Side-chain swaps in an antibody Fv against an archaeal lipoate-protein ligase

The target is an archaeal lipoate-protein ligase, possibly a single domain of it: MRTITHVYKPKDGKMIRVILALDNGKISKVVFAGDFFIDPPEKIKELENTLNGKGIEEALHLIETLLGEKVNLIGCSIEDFKKALHEAYTKSRA

The starting Fv, numbered sequentially along each chain (H: for heavy, L: for light, no prefix for target residues): VH: EVQLVESGGGLVQPGGSLRLSCAASGFSISDGEIHWVRQAPGKGLEWVAYINLEIGLIDYADSVKGRFTISADTSKNTAYLQMNSLRAEDTAVYYCARNDFSFGGPGFVGLDYWGQGTLVTVSS VL: DIQMTQSPSSLSASVGDRVTITCRASQDVESLLAWYQQKPGKAPKLLIYSADNLESGVPSRFSGSGSGTDFTLTISSLQPEDFATYYCQQLSITPFTFGQGTKVEIK

Structure prediction before any mutation:
Amino acid sequence: MRTITHVYKPKDGKMIRVILALDNGKISKVVFAGDFFIDPPEKIKELENTLNGKGIEEALHLIETLLGEKVNLIGCSIEDFKKALHEAYTKSRA
Amino acid sequence: EVQLVESGGGLVQPGGSLRLSCAASGFSISDGEIHWVRQAPGKGLEWVAYINLEIGLIDYADSVKGRFTISADTSKNTAYLQMNSLRAEDTAVYYCARNDFSFGGPGFVGLDYWGQGTLVTVSS
Amino acid sequence: DIQMTQSPSSLSASVGDRVTITCRASQDVESLLAWYQQKPGKAPKLLIYSADNLESGVPSRFSGSGSGTDFTLTISSLQPEDFATYYCQQLSITPFTFGQGTKVEIK
């Protein structure tokens, strides 16, 4: 298992810190932290739990799906979450 | 005043076990990261393991995986390092140290408080 | 694992000198880097966190710079209490490796 911390700073948004633990290239734990606001607040935990066991391609799709409906994001966008996770994953493979 | 106090070091034969304690005061270990860092006599610093109770992450250096276990008791505000199957190369001063982790912020990156260390000697 | 290479391994300097220590990471660690001072028989002390932020209570003669793979610790005017060993550490990817250390001695 390998744990990666990555800090993504979107051009016009709040920083997103991704803490990513990988096991055999699949997500065993992910945490999104930062000054962004998400409503309903439980949605971030739901996303994090749903990404467990997923590969990167499926994880990026799930971010779009889970944050794309009935979720208010302030300080960042769905694309920011996807980029933050993808960059963290890419960093683990370098 | 933030303080970390290590204890439990001593002399042990190869293959033996020891449990180190890291008693914290001035902050709750539930809100931070506790790291173990060791230093062999006359050598540099080597990261060993960490625990972050807020987000539920634990990880180890490859040299200790499967032999060492990090844990915590929040009611005692204390972290532990259980060291099994000890080897001569595990001989070192063991420090515990805090990373002031903030879940909702940009994150502090550095071990800002350290204990004074406890010596572990593994010798036949 | 990310290798952290410090340069130089040791140096001799006089009080009042400007001292520069470098740390190179084998891959991009962003700004997830810390600098420590350690005196003989003592625990390390944090000087710089997140690459370039001065820790509270650390004299302003210490500064950090860099991001990515190349980092620098600078002591603008060396003082007698600064004779110590200095370490960098990356906190980007486990294991959170340290550099091998730089010993600063009085000339």
């Amino acid at each position: 298992m390998r744990t990666i911390t990555h800090v993504y700073k979107p051009k016009d948004g709040k920083m997103i810190r991704v803490i990513l633990a990988l096991d055999n290239g699949k997500i065993s734990k992910v945490v999104f932290a930062g000054d962004f606001f998400i409503d309903p607040p439980e949605k971030i935990k739901e996303l994090e739990n749903t990404l467990n066991g997923k590969g990167i391609e499926e994880a990026l799709h799930l971010i779009e799906t889970l944050l794309g409906e009935k979720v208010n994001l302030i300080g960042c966008s769905i694309e920011d979450f996807k980029k933050a996770l993808h960059e963290a994953y890419t960093k683990s493979r370098a | 005043e933030v303080q970390l106090v290590e204890s439990g070091g001593g002399l042990v034969q190869p293959g033996g076990s020891l449990r180190l304690s890291c008693a914290a005061s001035g902050f709750s270990i539930s809100d931070g990261e506790i790291h173990w860092v060791r230093q062999a006599p006359g050598k540099g610093l080597e990261w060993v393991a960490y625990i972050n109770l807020e987000i539920g992450l634990i990880d180890y250096a490859d040299s200790v995986k499967g032999r060492f276990t990090i844990s915590a008791d929040t009611s005692k505000n204390t972290a532990y390092l259980q060291m099994n199957s000890l080897r001569a190369e595990d001989t070192a001063v063991y420090y515990c140290a805090r990373n002031d982790f903030s879940f909702g912020g940009p994150g502090f990156v550095g071990l800002d408080y350290w204990g004074q260390g406890t010596l572990v000697t593994v010798s036949s | 694992d990310i290798q952290m290479t410090q340069s130089p391994s040791s140096l001799s300097a006089s009080v009042g000198d400007r001292v520069t220590i470098t740390c190179r990471a084998s891959q991009d660690v962003e700004s997830l880097l810390a600098w420590y001072q350690q005196k003989p028989g003592k625990a390390p002390k944090l000087l710089i966190y997140s690459a370039d932020n001065l820790e509270s209570g650390v004299p302003s003669r210490f500064s950090g710079s860099g991001s990515g793979t190349d980092f620098t610790l600078t002591i603008s005017s060396l003082q007698p209490e600064d004779f110590a060993t200095y370490y960098c550490q990356q906190l980007s990817i486990t294991p959170f490796t340290f550099g091998q250390g730089t010993k600063v001695e009085i000339k």

All structures here are computed, so every effect on binding is a prediction and not a measurement.

The entry for H:Phe108Met + L:Asp28Leu lists its predicted effect on binding as unfavorable. H:Phe108 in CDR-H3 only grazes Arg17, and methionine finds no lasting contact. In CDR-L1, leucine stays as marginal to Lys91 as aspartate was, while removing a charge that could complement it. L:Asp1 gains a salt bridge to Arg2 and L:Gln27 a hydrogen bond to the Lys91 backbone, but L:Glu30 loses its packing on His6 and its bond to the Val7 backbone. That indirect loss may be the cost. The starting design remains the current lead.

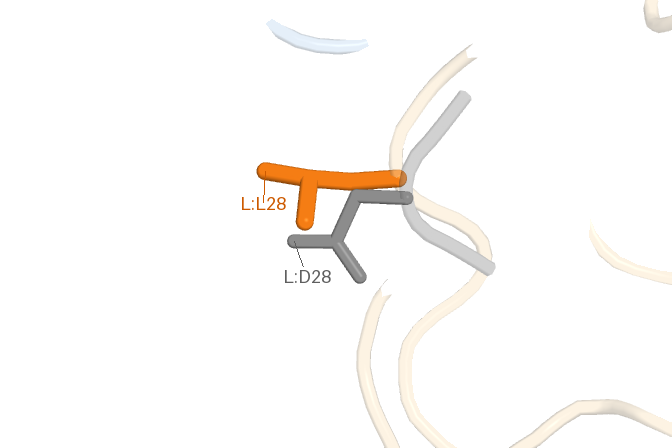
L:Asp28Leu, with no target residue near enough to draw; throughout the close-ups, old side chains are gray, new ones orange and target residues blue. Each close-up shows one of several predicted models, with close polar atoms joined by dashes; the description keeps to bonds found in a majority of the models.

Now, when it comes to L:Glu30Gln + L:Leu32Met, predicted binding gets better. In CDR-L1, glutamine keeps the hydrogen bond to the Val7 backbone but gives up glutamate's His6 contacts and its salt bridge to Lys91. The longer, flexible L:Met32 rests against both Thr5 and His6, where leucine reached only Thr5. The H:Gly105 backbone also picks up a hydrogen bond to Arg17. These gains appear to outweigh the lost ion pair, though neither swap can be credited alone. Both enter the current lead.

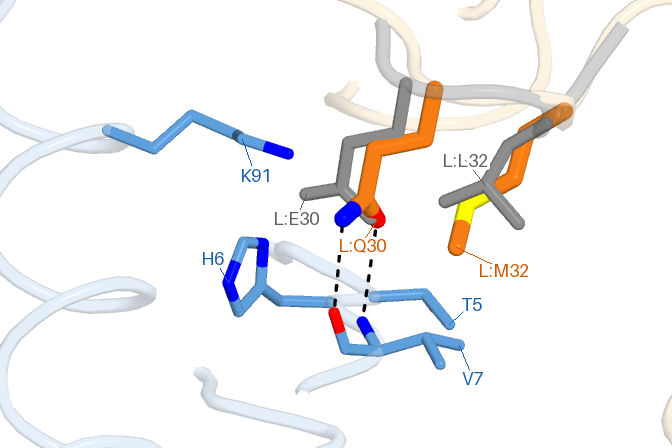
L:Glu30Gln + L:Leu32Met beside Thr5, His6, Val7 and Lys91.

The model says H:Leu57Phe + H:Gly105Asn weakens the interface with the target. In CDR-H2, leucine lies against Lys29 alone, while the phenyl ring also covers Thr3, Ile19, Ala21 and Val31. In CDR-H3, however, asparagine loses glycine's backbone bond to Arg17 and makes no stable replacement. Glycine may permit a loop shape that other residues find difficult. Broader packing, including some gained elsewhere, does not rescue the pair, and the mutant is dropped.

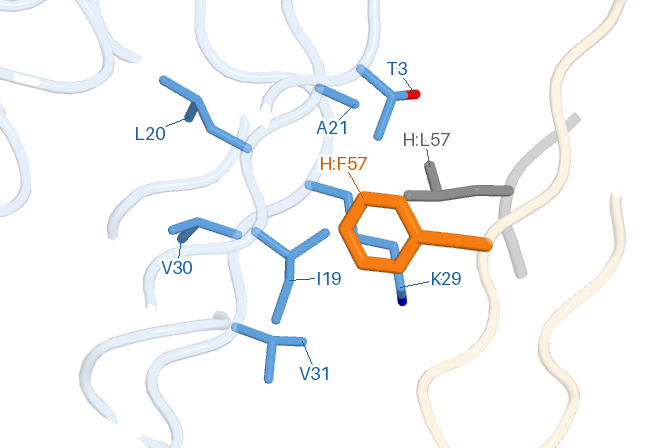
H:Leu57Phe among Thr3, Ile19, Ala21, Lys29 and Val31.

Looking at H:Asp59Leu + H:Phe103Tyr, the computed binding verdict is unfavorable. H:Asp59 in CDR-H2 brushes the target's first three residues, and leucine settles against Met1. In CDR-H3, tyrosine keeps phenylalanine's contact with Val31 but loses the backbone hydrogen bond to Arg17, and its hydroxyl finds no partner. L:Met32 also slips off His6. Contact with a probably mobile chain end seems poor compensation, and the current lead stands.

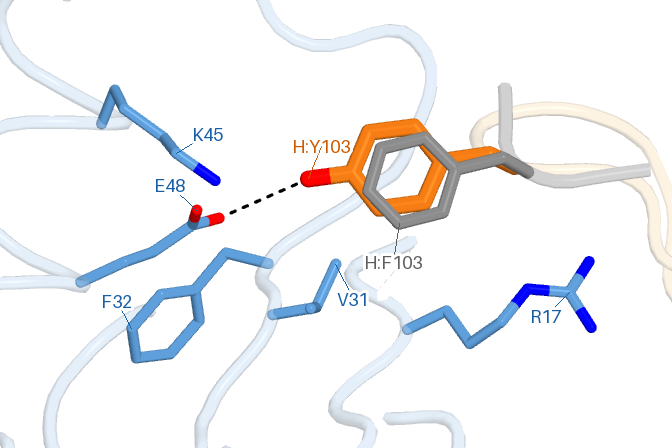
H:Phe103Tyr with Arg17, Val31 and Phe32 nearby.

The predicted effect of H:Asn52Arg + L:Gln30Glu on binding is strongly detrimental. H:Asn52 in CDR-H2 has no persistent target contact, and L:Gln30 bonds to the Val7 backbone. The mutant cannot be placed reliably on the target, so there are no new contacts to read. The starting design accommodates glutamate at L:30, which casts suspicion on the bulky, positive arginine, but that is an inference. Neither swap is kept.

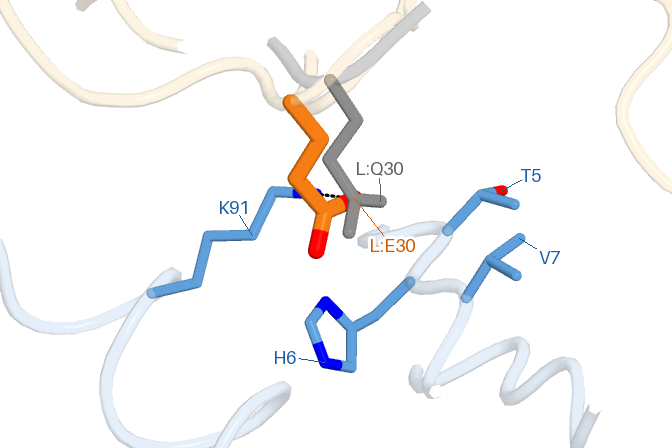
L:Gln30Glu near Thr5, His6, Val7 and Lys91.

The entry for L:Asp28Arg + L:Ile93Glu lists its expected effect on binding as very unfavorable. L:Asp28 sits at the edge of Lys91, while L:Ile93 in CDR-L3 nestles against Arg2, Ile4 and Lys91. No trustworthy binding arrangement emerges for the mutant. Arginine could repel Lys91, and glutamate would put a charge against the nonpolar Ile4; either might be responsible. The current lead is unchanged.

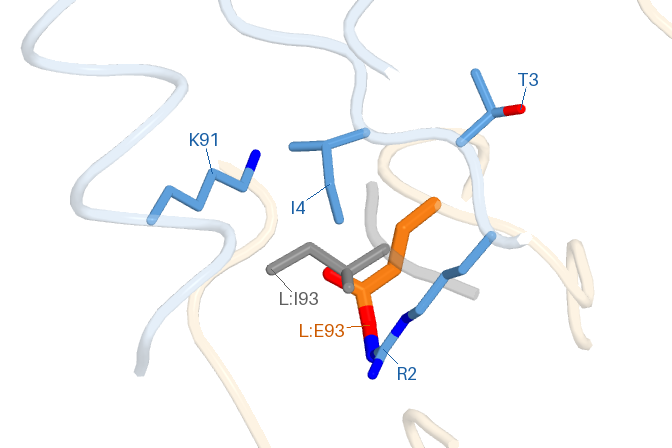
L:Ile93Glu beside Arg2, Thr3, Ile4 and Lys91.

When it comes to H:Asp59Phe + H:Gly105Asp, modeled binding gets worse. Phenylalanine, like leucine before it, trades aspartate's glancing contacts for packing on Met1. Aspartate at H:105 might seem a natural partner for Arg17, yet it forms no lasting contact and the backbone bond disappears. H:Pro106 now meets Arg17 and L:Met32 meets Val7, apparently without making up the difference. The pair is set aside.

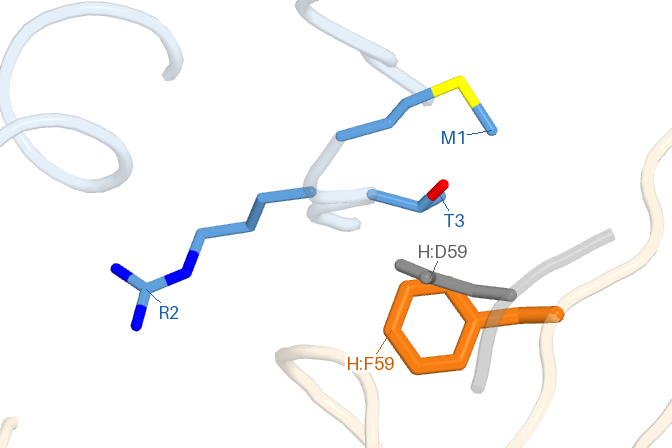
H:Asp59Phe next to Met1, Arg2 and Thr3.

The model says H:Gly107Leu + L:Ile93Leu strengthens the interface with the target. Glycine at H:107 hardly reaches Arg17, whereas leucine gives CDR-H3 a nonpolar surface to lay against it. L:Leu93 keeps the contacts with Arg2 and Ile4 and shifts from Lys91 to Ser92 in the target's helix. Lys91 is now held by L:Asp28, through packing and a salt bridge, and by L:Gln27, through a hydrogen bond to its backbone. The benefit may come from either chain or both, and this mutant becomes the current lead.

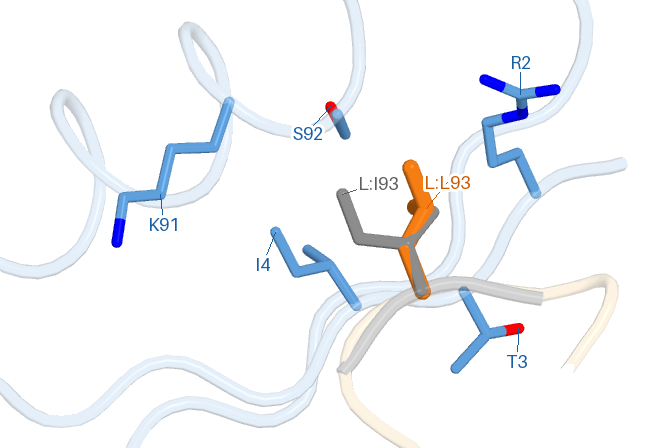
L:Ile93Leu among Arg2, Ile4, Lys91 and Ser92.

Looking at L:Gln30Lys + L:Leu93Tyr, the predicted binding verdict is strongly unfavorable. In the current lead, L:Gln30 both touches Val7 and bonds to its backbone, and L:Leu93 fits against Arg2, Ile4 and Ser92. The mutant's position on the target is too uncertain to assign contacts. Lysine brings positive charge near Lys91, and tyrosine may be too large for a site that takes leucine or isoleucine. Both swaps are discarded.

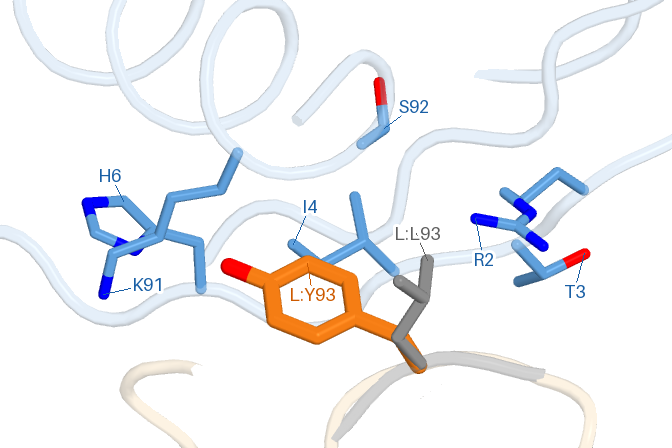
L:Leu93Tyr, overlaid on the earlier design's pose, with Arg2, Ile4, Lys91 and Ser92.

The computed effect of L:Thr94Gln on binding is severely detrimental. This CDR-L3 threonine holds the Thr3 backbone through both its own backbone and its hydroxyl. Glutamine keeps only the backbone pairing. The interface also shifts: CDR-H3 gains bonds to Gly34 and Asp35 and L:Met32 reaches Val7, but H:Gly105 lets go of Arg17, L:Gln27 of Lys91 and L:Leu93 of Ser92. Since this is a single swap, it suggests that the short hydroxyl side chain helps align the whole Fv. Threonine stays.

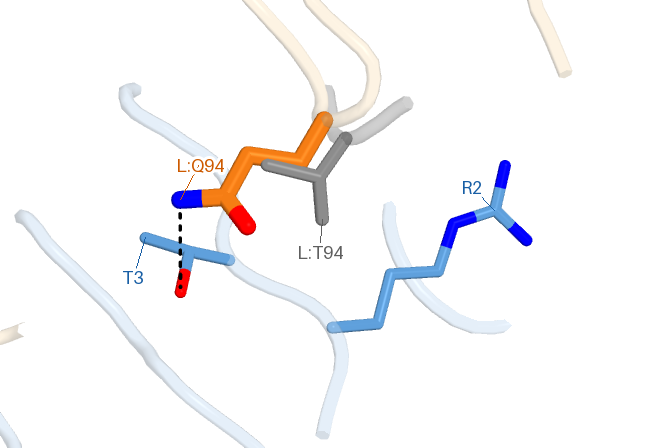
L:Thr94Gln beside Arg2 and Thr3.

The entry for H:Ser102Gly lists its predicted effect on binding as essentially null. This CDR-H3 position bonds to Arg17 through its backbone, and glycine does the same. The serine hydroxyl therefore seems dispensable, but removing it brings no clear gain, so the current lead keeps it.

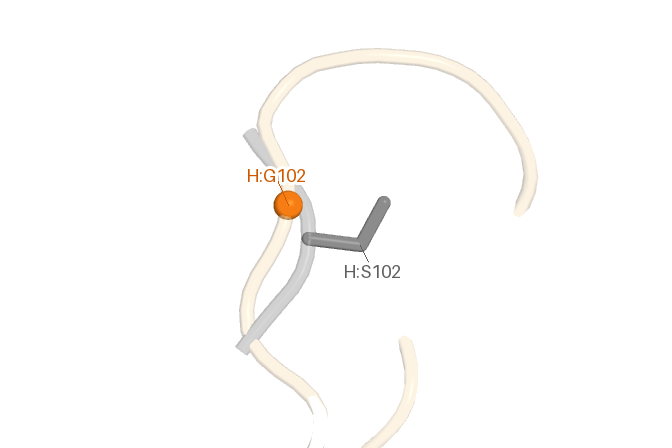
H:Ser102Gly, with no target residue close enough to be shown.

Now, when it comes to H:Ile34Met + L:Leu32's replacement swap, L:Met32Ala, binding is expected to get worse. Neither residue at H:34 in CDR-H1 engages the target consistently. Alanine at L:32 is too short to keep methionine's contacts with Thr5 and His6. H:Leu107 reaches Val7 and H:Phe108 reaches Thr5 and Val7, evidently without full compensation. Lost methionine packing is the likelier cause, although an internal effect of H:Met34 remains possible. The mutant is not carried forward.

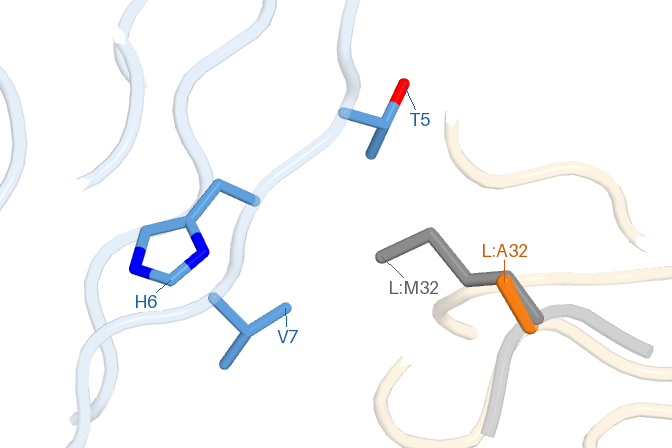
L:Met32Ala facing Thr5, His6 and Val7.

The model says H:Gly104His leaves the interface with the target about as strong as before. Glycine only skims Arg17, and histidine skims Arg17 and Ala33. This CDR-H3 position appears to have room for a ring but little for it to grip. The current lead retains glycine.

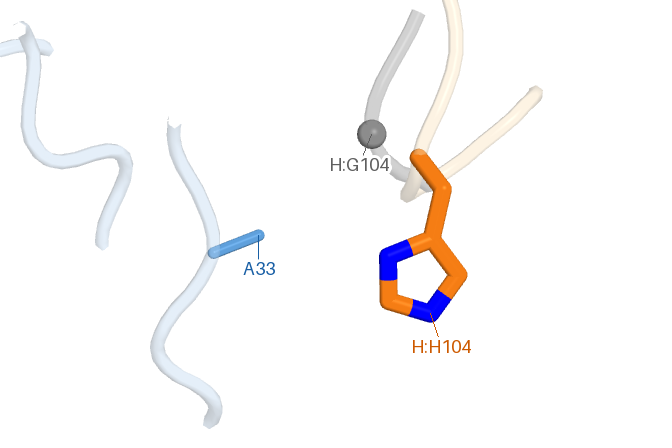
H:Gly104His near Ala33.

Looking at H:Leu57Ala + H:Gly105Lys, the modeled binding verdict is sharply unfavorable. Alanine gives up leucine's contact with Lys29 and only brushes Thr3, while neighboring H:Ile55 loses its backbone bond to Lys29. Lysine at H:105, like asparagine and aspartate, forfeits the bond to Arg17, and it adds a like charge nearby. H:Tyr50 gains a hold on Thr3, but L:Gln27 loses its bond to Lys91 and L:Asp28 its packing there. Several anchors seem to loosen together, and neither swap is retained.

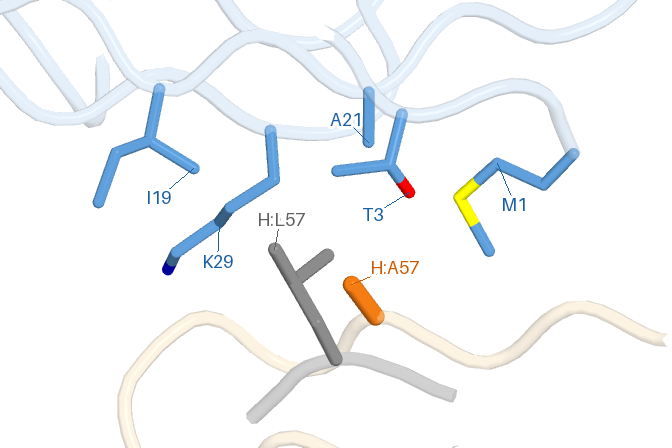
H:Leu57Ala with Thr3, Ile19, Ala21 and Lys29.

The predicted effect of H:Phe103Leu on binding is favorable. In the current lead, phenylalanine lies across Ile19, Val31 and Ala33; leucine keeps only Val31 and Ala33, with Ile19 still covered by H:Ile55 and H:Phe101. The contacts alone do not explain the gain, though a smaller aliphatic side chain may sit more comfortably on this strand. The swap is carried forward.

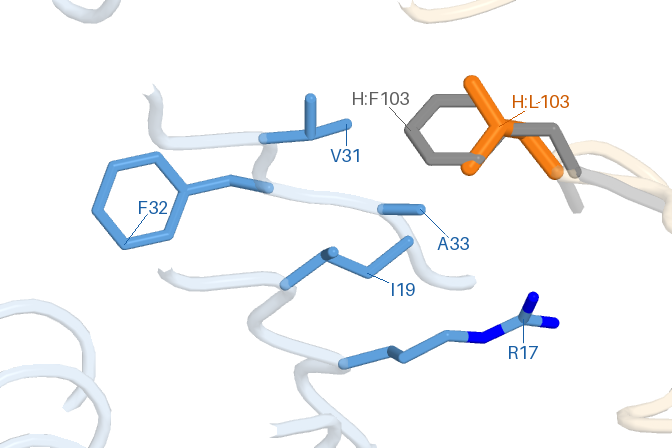
H:Phe103Leu beside Arg17, Ile19, Val31 and Ala33.

That mutant is the best design overall, predicted to bind far better than the start and with a confidently modeled interface. It carries H:Phe103Leu + H:Gly107Leu + L:Glu30Gln + L:Leu32Met + L:Ile93Leu.

Its sequence is: VH: EVQLVESGGGLVQPGGSLRLSCAASGFSISDGEIHWVRQAPGKGLEWVAYINLEIGLIDYADSVKGRFTISADTSKNTAYLQMNSLRAEDTAVYYCARNDFSLGGPLFVGLDYWGQGTLVTVSS VL: DIQMTQSPSSLSASVGDRVTITCRASQDVQSMLAWYQQKPGKAPKLLIYSADNLESGVPSRFSGSGSGTDFTLTISSLQPEDFATYYCQQLSLTPFTFGQGTKVEIK

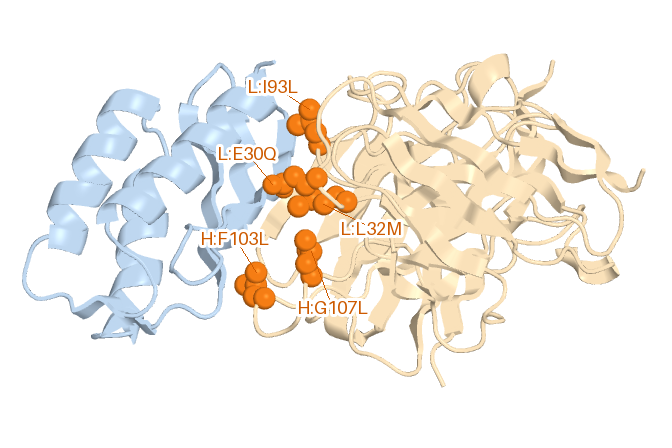
The whole final complex, with the target pale blue, the binder pale orange and side chains that differ from the start as orange spheres.

The predictions favor a light chain that follows the target's first strand. L:Ser92 and L:Thr94 pair backbone to backbone with Thr5 and Thr3, and threonine's hydroxyl at L:94 has the clearest individual support. Around them, the preferred set is leucine at L:93 against Arg2 and Ile4, methionine at L:32 over Thr5 and His6, and glutamine at L:30 for the Val7 backbone. Acidic L:Asp1 and L:Asp28 complement Arg2 and Lys91.

On the heavy chain, the predictions favor nonpolar side chains: H:Ile55 and H:Phe101 on Ile19, H:Leu57 on Lys29, H:Leu103 on Val31 and Ala33, and H:Leu107 along Arg17. Arg17 also takes backbone hydrogen bonds from H:102 and H:105, with glycine preferred at H:105.

They argue against glutamine at L:94 and, on the weaker evidence of paired swaps, against replacing H:Gly105, trimming H:57 or L:32 to alanine, putting arginine at H:52 or hydrophobic bulk at H:59, adding positive charge near Lys91, and placing a charged or aromatic residue at L:93.